# Design review: an antibody Fv against Vibrio UPF0145 protein BCT11_17495

The target is the Vibrio UPF0145 protein BCT11_17495.

Target sequence: MNLEKILMSTTNSIIDGFYIAENKGIVTSSVVSGTNIFRDVFAGFRDVIGGKSQSYTNKIEEIKLEALEGLKTQAIDKSCNAILGVSIDVDEISGGGKSMLMVTAVGTAVVAKSRS

Starting Fv, numbered sequentially along each chain: VH: DVQLQESGPSLVKPSQTLSLTCSVTGDNVSLHEWSWIRKFPGNRLEYMGYVDILDETHYNPSLKSRISITRDTSKNQYYLDLNSVTTEDTATYYCANLDRGYWGQGTLVTVSA VL: DIVLTQSPATLSVTPGNSVSLSCRASQSVGTNLHWYQQKSHESPRLLIKAASTRNSGIPSRFSGSGSGTDFTLSINSVETEDFGMYFCQQDGGTNYTFGGGTKLEIK

Folding the sequences together gives this model.
């Protein structure tokens, strides 16, 4: 299976013309990113973000994409070609004065086949 | 698991540029802060600088005119360039992610004629 | 820049005894003060983060305390493997700094 060919959907539906041949269960992926800048953001120091809001937005999207790529790897390991019911959660992990962003992606890996 | 490895020359002549590479495995170089630290003879550690997740650099003021830290996400590497070296730049150089305590094994660079 | 002053420079101790190492910052770093151990021919090892939180895998005989400008690393019942250099490091500002180190050696 090619990672680029893994279909991903936030719904339980596949593209019209396909059906679920096998349900191989839950797949998950978590990506962690850490910087002192996140420590200030989560502590409410918004001035750190103000002039750089687009750069932060772009970085968060990069982390989300990496988590989604992790789901595809899990689906390939299960010989699946689609992931349904995908959800993404963004959480702060803090402790010991360190602040990290954790993005967790979850979905259901399936084998989707063409009708005919 | 995350691993960091320094590579580069062990001998550099005065006035030249010291260039080192840190290769990172088991982690995405774009998602964390990456530092260079050096240890002088006599066991003194000096923080040289870091690149943050937005590609902004933060340098020790004593090195600011001579130092450059960059990264290449396609190779999962980051780099140190230190210009105009003198014998006082002889040290063991470490790459590190300080937030999580990951360090390379260090590479000794000697600056001598 | 924030200067970190470590004392004493050298501390001689008999294994089994307890010691305290001091780090004083030239201005407040809150709790953004971390402790490292470095043994001969090894890379630094993170012991304590954010003044008081032990890093994963660090023995409970290591503990940290303090905030603002005055910080202490305590080692209860020093073992032979604990001898080496100890450094404090701050990341309270944009420019991180290390202290000058304390050498812990066998008495």
């Amino acid at each position: 299976m090619n990672l680029e060919k893994i279909l991903m959907s936030t719904t339980n539906s596949i593209i019209d013309g396909f059906y679920i041949a096998e349900n191989k269960g839950i797949v998950t992926s978590s990506v962690v990113s850490g910087t002192n800048i996140f420590r200030d953001v989560f502590a409410g120091f918004r001035d750190v973000i103000g002039g750089k809001s687009q750069s932060y937005t772009n970085k968060i999207e990069e982390i989300k994409l990496e988590a989604l790529e992790g789901l595809k790897t899990q689906a390939i390991d299960k010989s699946c070609n689609a992931i349904l019911g995908v959800s993404i959660d963004v959480d702060e992990i803090s402790g010991g004065g360190k602040s990290m962003l954790m993005v967790t992606a979850v979905g259901t890996a399936v084998v989707a086949k063409s009708r005919s | 698991d995350v691993q960091l490895q320094e590579s580069g020359p062990s001998l550099v002549k005065p006035s030249q540029t010291l260039s080192l590479t840190c290769s990172v495995t088991g982690d995405n170089v774009s998602l964390h802060e990456w530092s260079w630290i050096r240890k002088f003879p006599g066991n003194r550690l000096e923080y040289m600088g870091y690149v943050d997740i937005l590609d902004e650099t933060h340098y020790n003021p004593s090195l600011k005119s001579r130092i450059s830290i960059t990264r290449d996400t396609s190779k999962n590497q980051y780099y140190l360039d230190l210009n105009s070296v003198t014998t006082e730049d002889t040290a063991t150089y470490y790459c590190a992610n300080l937030d999580r305590g990951y360090w390379g094994q260090g590479t000794l660079v000697t600056v001598s004629a | 820049d924030i200067v970190l002053t470590q004392s004493p420079a050298t501390l001689s101790v008999t294994p089994g005894n307890s010691v305290s190492l001091s780090c004083r910052a030239s201005q407040s770093v809150g709790t953004n003060l971390h402790w490292y151990q470095q043994k001969s021919h090894e890379s630094p090892r993170l012991l304590i983060k954010a003044a008081s939180t032990r890093n994963s895998g660090i023995p409970s005989r290591f503990s940290g305390s303090g905030s603002g400008t005055d910080f202490t690393l305590s080692i209860n019942s020093v073992e032979t493997e604990d001898f080496g250099m100890y450094f404090c490091q701050q990341d309270g500002g944009t420019n991180y700094t290390f202290g000058g180190g304390t050498k812990l050696e066998i008495k």

Every structure and binding outcome here comes from computation rather than experiment.

## Mutant 1: heavy-chain position 30

The binder bearing S to G at heavy-chain position 30 is predicted to stick to the target less well than the starting design, which is the initial reference. The serine hydrogen-bonds to target E62 and, through its backbone, to target K59. The mutant has no reliable modelled placement, so the cause is uncertain, but glycine removes the hydroxyl and may loosen CDR-H1.

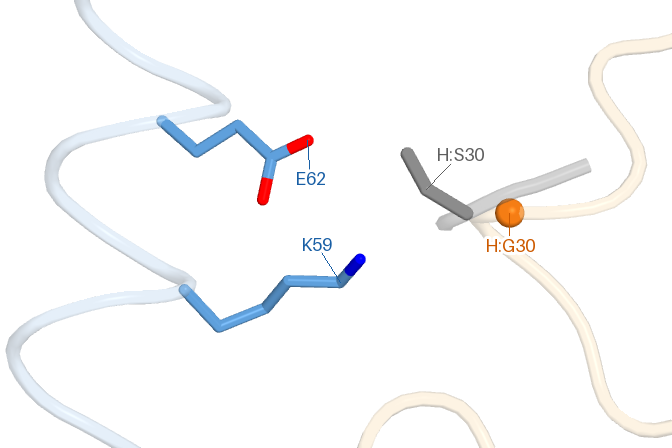
S to G at heavy-chain position 30 beside target K59 and E62, with the old side chain gray, the new residue orange and target residues blue. Throughout, dashed lines are the polar contacts of just the one model drawn; the description keeps to bonds found in a majority of the models.

## Mutant 2: heavy-chain positions 54 and 99

Combining L to R at heavy-chain position 54 with D to F at position 99 appears highly detrimental to predicted binding. In the reference, the leucine rests against target S55 and Y56, and the aspartate forms a salt bridge with target K98. The edits put a charge at a packing site and replace an ion pair with a bulky ring. Either could be responsible, and the modelled complex is too uncertain to separate them.

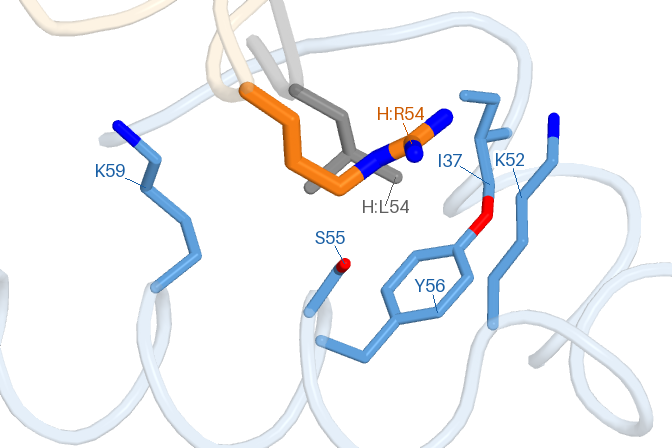
L to R at heavy-chain position 54, overlaid on the reference pose, near target I37, S55 and Y56.

## Mutant 3: heavy-chain positions 53 and 56

If the heavy chain is edited from I to S at position 53 and E to D at position 56, the Fv is expected to bind far less strongly. The isoleucine lies against target T35, F38 and K59, while the glutamate pairs with target K52. No dependable arrangement emerges for the mutant. Serine presumably gives up nonpolar contact, and aspartate may be too short to reach the lysine.

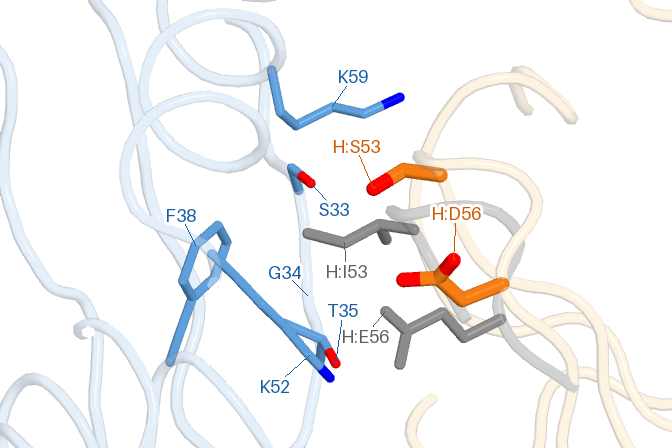
I to S at heavy-chain position 53 and E to D at 56, overlaid on the reference pose, near target T35, F38, K52 and K59.

## Mutant 4: heavy-chain position 99 and light-chain position 32

Upon editing D to I at heavy-chain position 99 and N to Y at light-chain position 32, the complex is predicted to form more readily. In CDR-H3, the salt bridge to target K98 gives way to isoleucine packing against target G34, T35 and N36. In CDR-L1, a hydrogen bond to target R39 gives way to a ring touching target R39, F45 and G97. Heavy-chain E33 also gains a backbone-to-backbone hydrogen bond with target G34.

The added packing seems to outweigh the lost polar contacts, though neither edit can be credited alone. Both carry forward in the new reference.

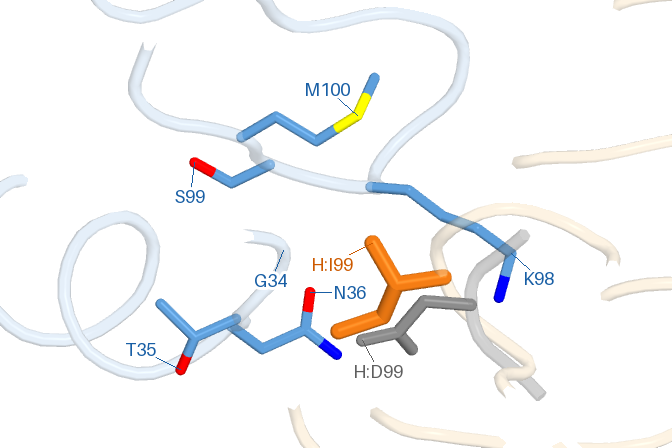
D to I at heavy-chain position 99, with target G34, T35, N36 and K98.

## Mutant 5: heavy-chain positions 54 and 56

Given L to F at heavy-chain position 54 and E to Q at position 56, the mutant is expected to fall short of the reference. Phenylalanine meets the same target residues as leucine now does: I37, S55 and Y56. Neutral glutamine loses the salt bridge to target K52 and finds no lasting partner. The lost charge or the ring's fit may explain the decline, which comes despite added packing of heavy-chain L31 against target E62 and I63.

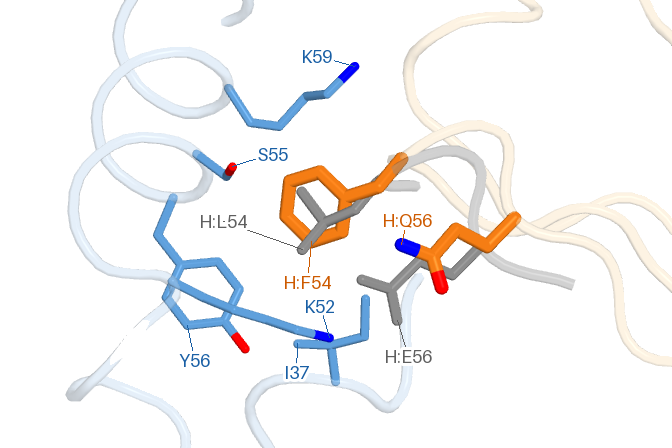
L to F at heavy-chain position 54 and E to Q at 56, with target I37, K52, S55 and Y56.

## Mutant 6: heavy-chain position 33

For the mutant with E to H at heavy-chain position 33, the computed strength of binding shrinks sharply. The glutamate residue hydrogen-bonds to target T35 and to the backbone of target G34 and N36. The histidine mutant cannot be placed with confidence. A rigid, mostly neutral ring probably cannot reproduce the carboxylate's hydrogen bonds so close to the target's main chain.

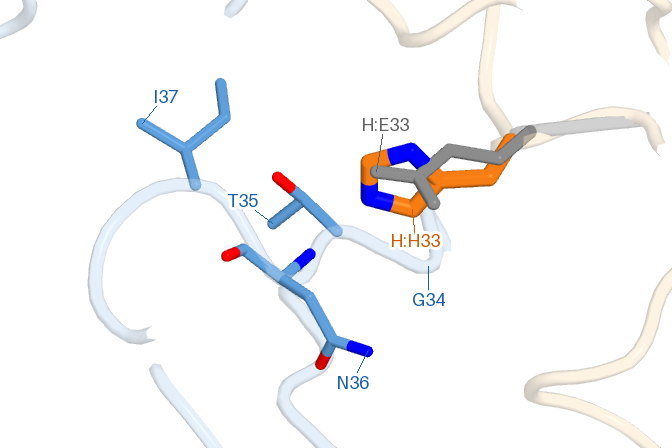
E to H at heavy-chain position 33, with target G34, T35 and N36.

## Mutant 7: light-chain position 32

The binder bearing Y to D at light-chain position 32 is predicted to hold the target less well than the reference. Aspartate forms a salt bridge with target R39 but gives up the tyrosine's packing across target R39, F45 and G97. A new contact between light-chain K49 and target K98 does not compensate. This patch seems to reward broad coverage more than a complementary charge.

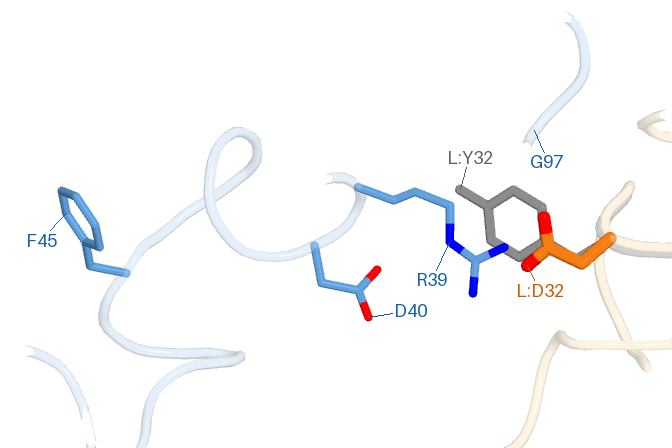
Y to D at light-chain position 32, with target R39, F45 and G97.

## Mutant 8: light-chain position 91

D to A at light-chain position 91 appears severely detrimental to modelled binding. This CDR-L3 aspartate forms salt bridges with target R39 and K98, hydrogen-bonds to target N36, and also bonds to R39 through its own backbone. With alanine, the docking is unreliable. The likely cause is the loss of a carboxylate that ties separate parts of the target to one binder loop.

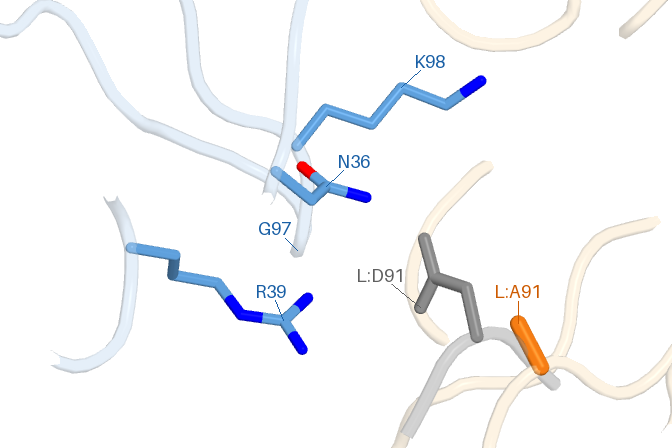
D to A at light-chain position 91, with target N36, R39 and K98.

## Mutant 9: heavy-chain position 99

If the binder is edited from I to S at heavy-chain position 99, it is expected to bind less strongly. Isoleucine spans target G34, T35 and N36, whereas serine reaches only G34. Heavy-chain L31 picks up target I63 without making good the loss. This single edit suggests that isoleucine's branched, nonpolar bulk fills useful space.

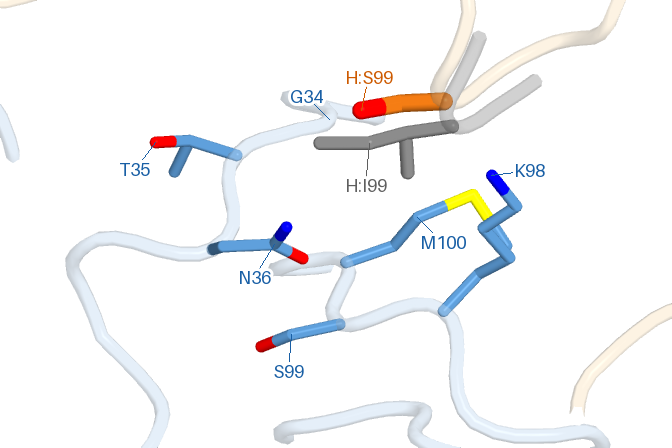
I to S at heavy-chain position 99, with target G34, T35 and N36.

## Mutant 10: light-chain positions 32 and 96

Upon editing Y to K at light-chain position 32 and Y to H at position 96, the complex is predicted to form less readily. Lysine still touches target R39, but brings a like charge close to it and loses target F45 and G97. Histidine drops the hydrogen bond that light-chain Y96 makes to target N36. Both changes plausibly hurt. New packing of heavy-chain L31 on target E62, and of light-chain K49 on target K98, does not offset them.

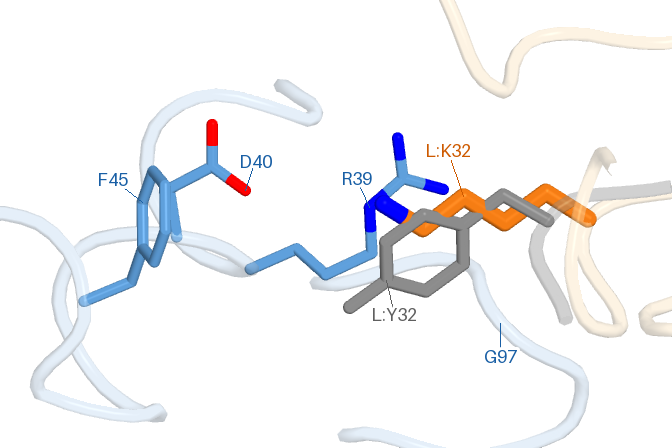
Y to K at light-chain position 32, with target R39, F45 and G97.

## Mutant 11: heavy-chain position 53

Given I to S at heavy-chain position 53 alone, the mutant is expected to fall far short of the reference. As in mutant 3, no trustworthy placement results, this time with heavy-chain E56 intact. The isoleucine's packing against target T35, F38 and K59 therefore looks central, and a small polar side chain seems unable to replace it.

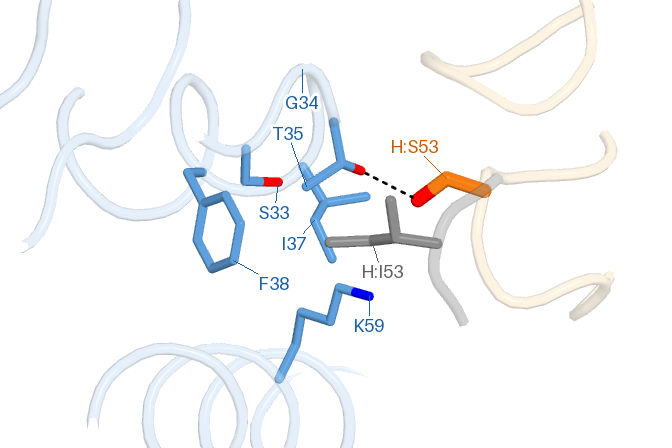
I to S at heavy-chain position 53, with target T35, F38 and K59.

## Mutant 12: heavy-chain position 33

For the mutant with E to D at heavy-chain position 33, the predicted strength of binding grows. Aspartate keeps the same bonds to target G34, T35 and N36, so the local contacts do not explain the gain. Elsewhere, heavy-chain L31 adds packing against target E62 and I63, heavy-chain D52 forms a salt bridge with target R46, and heavy-chain L54 leaves target Y56. The shorter acid may let the neighbouring loops settle better. This mutant becomes the reference.

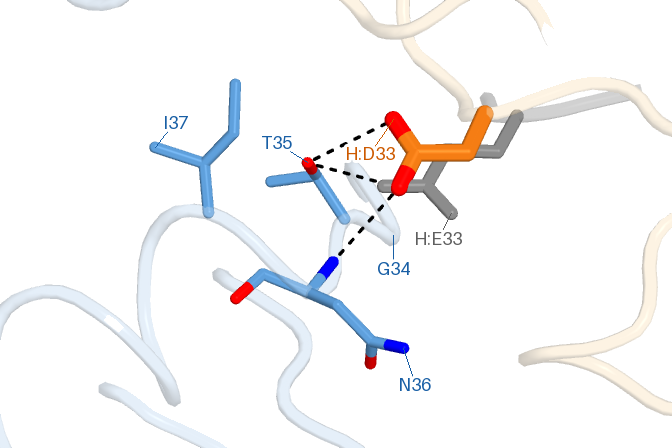
E to D at heavy-chain position 33, with target G34, T35 and N36.

## Mutant 13: light-chain positions 32 and 92

The binder bearing Y to G at light-chain position 32 and G to E at position 92 is predicted to stick less well than the reference. Glycine loses the ring's contacts with target R39 and G97, and position 92 has no consistent target partner before or after. The heavy-chain D52 bridge to target R46 and the light-chain D91 hydrogen bond to target N36 also disappear. Losing the tyrosine is a plausible cause, in line with mutant 7, but the glutamate could also distort CDR-L3.

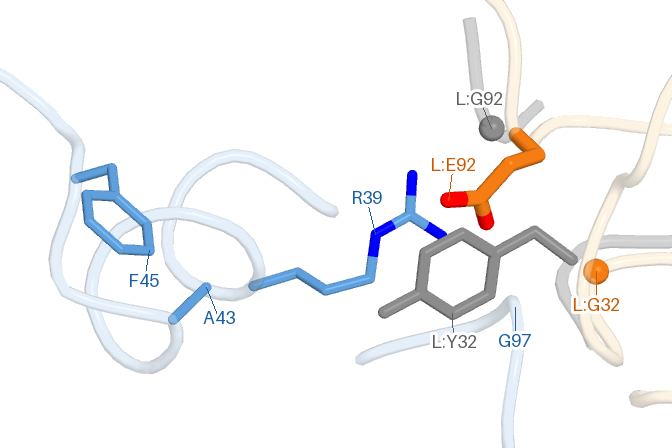
Y to G at light-chain position 32 and G to E at 92, with target R39, A43, F45 and G97.

## Mutant 14: heavy-chain position 32

H to Y at heavy-chain position 32 appears beneficial to predicted binding. Histidine touches target S33 and hydrogen-bonds to the backbone of target V32 and G34. Tyrosine instead lies along all three. Heavy-chain L31 gains target V31 but loses target E62, and heavy-chain L54 gains target Y56 and K59. Heavy-chain N28 and S30 lose their hydrogen bonds to target E66 and E62, respectively.

Broader packing seems to outweigh these bonds, which also suggests that mutant 1 suffers from more than its lost bond to target E62. The tyrosine joins the reference.

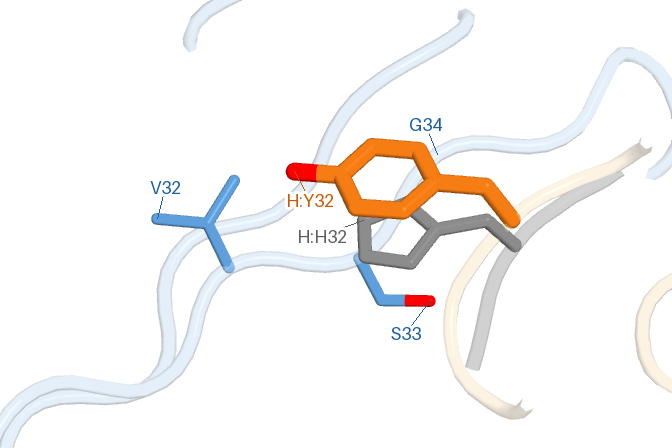
H to Y at heavy-chain position 32, with target V32, S33 and G34.

## Mutant 15: heavy-chain position 56 and light-chain position 49

If the binder is edited from E to H at heavy-chain position 56 and K to T at light-chain position 49, it is expected to bind more strongly. Histidine gives up the salt bridge to target K52 and only grazes target R46. In the light-chain framework, the lysine brushes target S94, while threonine makes no persistent contact. Heavy-chain R71 also comes near the like-charged target K59. These contacts do not explain the gain, and neither edit is tested alone. Both carry forward.

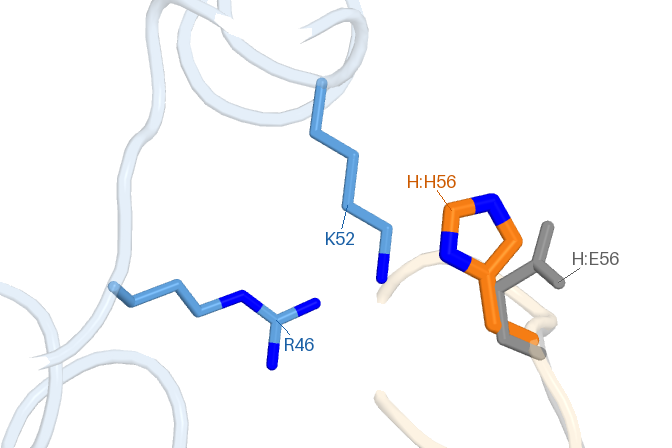
E to H at heavy-chain position 56, with target R46 and K52.

## The resulting design

Mutant 15 is the best overall and is predicted to bind far better than the start, with a confidently modelled interface. Its retained edits give heavy-chain Y32, D33, H56 and I99, and light-chain Y32 and T49.

Final Fv: VH: DVQLQESGPSLVKPSQTLSLTCSVTGDNVSLYDWSWIRKFPGNRLEYMGYVDILDHTHYNPSLKSRISITRDTSKNQYYLDLNSVTTEDTATYYCANLIRGYWGQGTLVTVSA VL: DIVLTQSPATLSVTPGNSVSLSCRASQSVGTYLHWYQQKSHESPRLLITAASTRNSGIPSRFSGSGSGTDFTLSINSVETEDFGMYFCQQDGGTNYTFGGGTKLEIK

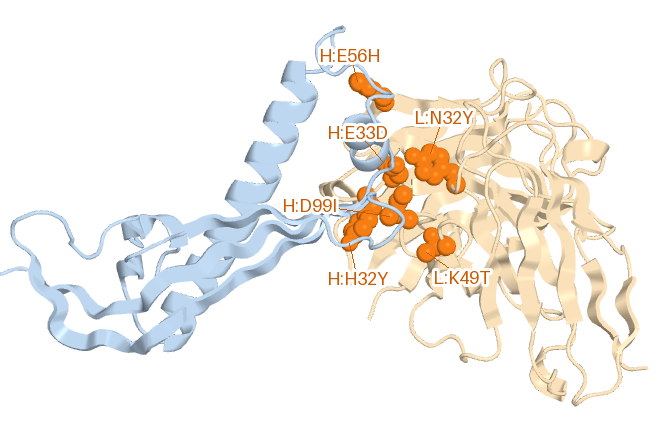
The whole final complex, with the target pale blue, the binder pale orange and side chains that differ from the start as orange spheres.

## What this target wants from a binder

The predictions favor a heavy chain that closely follows target V31 to N36. Heavy-chain L31 and D33 bond to that backbone, with aspartate preferred to glutamate at 33. An aromatic tyrosine at heavy-chain 32 and a branched isoleucine at 99 supply packing. Heavy-chain I53 should stay against target T35, F38 and K59. Heavy-chain L54 covers the adjoining surface, though its replacements are tested only alongside other edits.

On the light chain, the predictions favor an acid at 91 and a tyrosine at 32 around target R39, with Y96 plausibly helping at target N36.

They argue most strongly against histidine at heavy-chain 33, serine at heavy-chain 53, alanine at light-chain 91, and heavy-chain R54 combined with F99. Heavy-chain G30 and S99 are also disfavored, as is trading the light-chain Y32 ring for a charge. Salt bridges need judging individually: the final design keeps the one from light-chain D91 to target R39, but does without those from heavy-chain positions 56 and 99.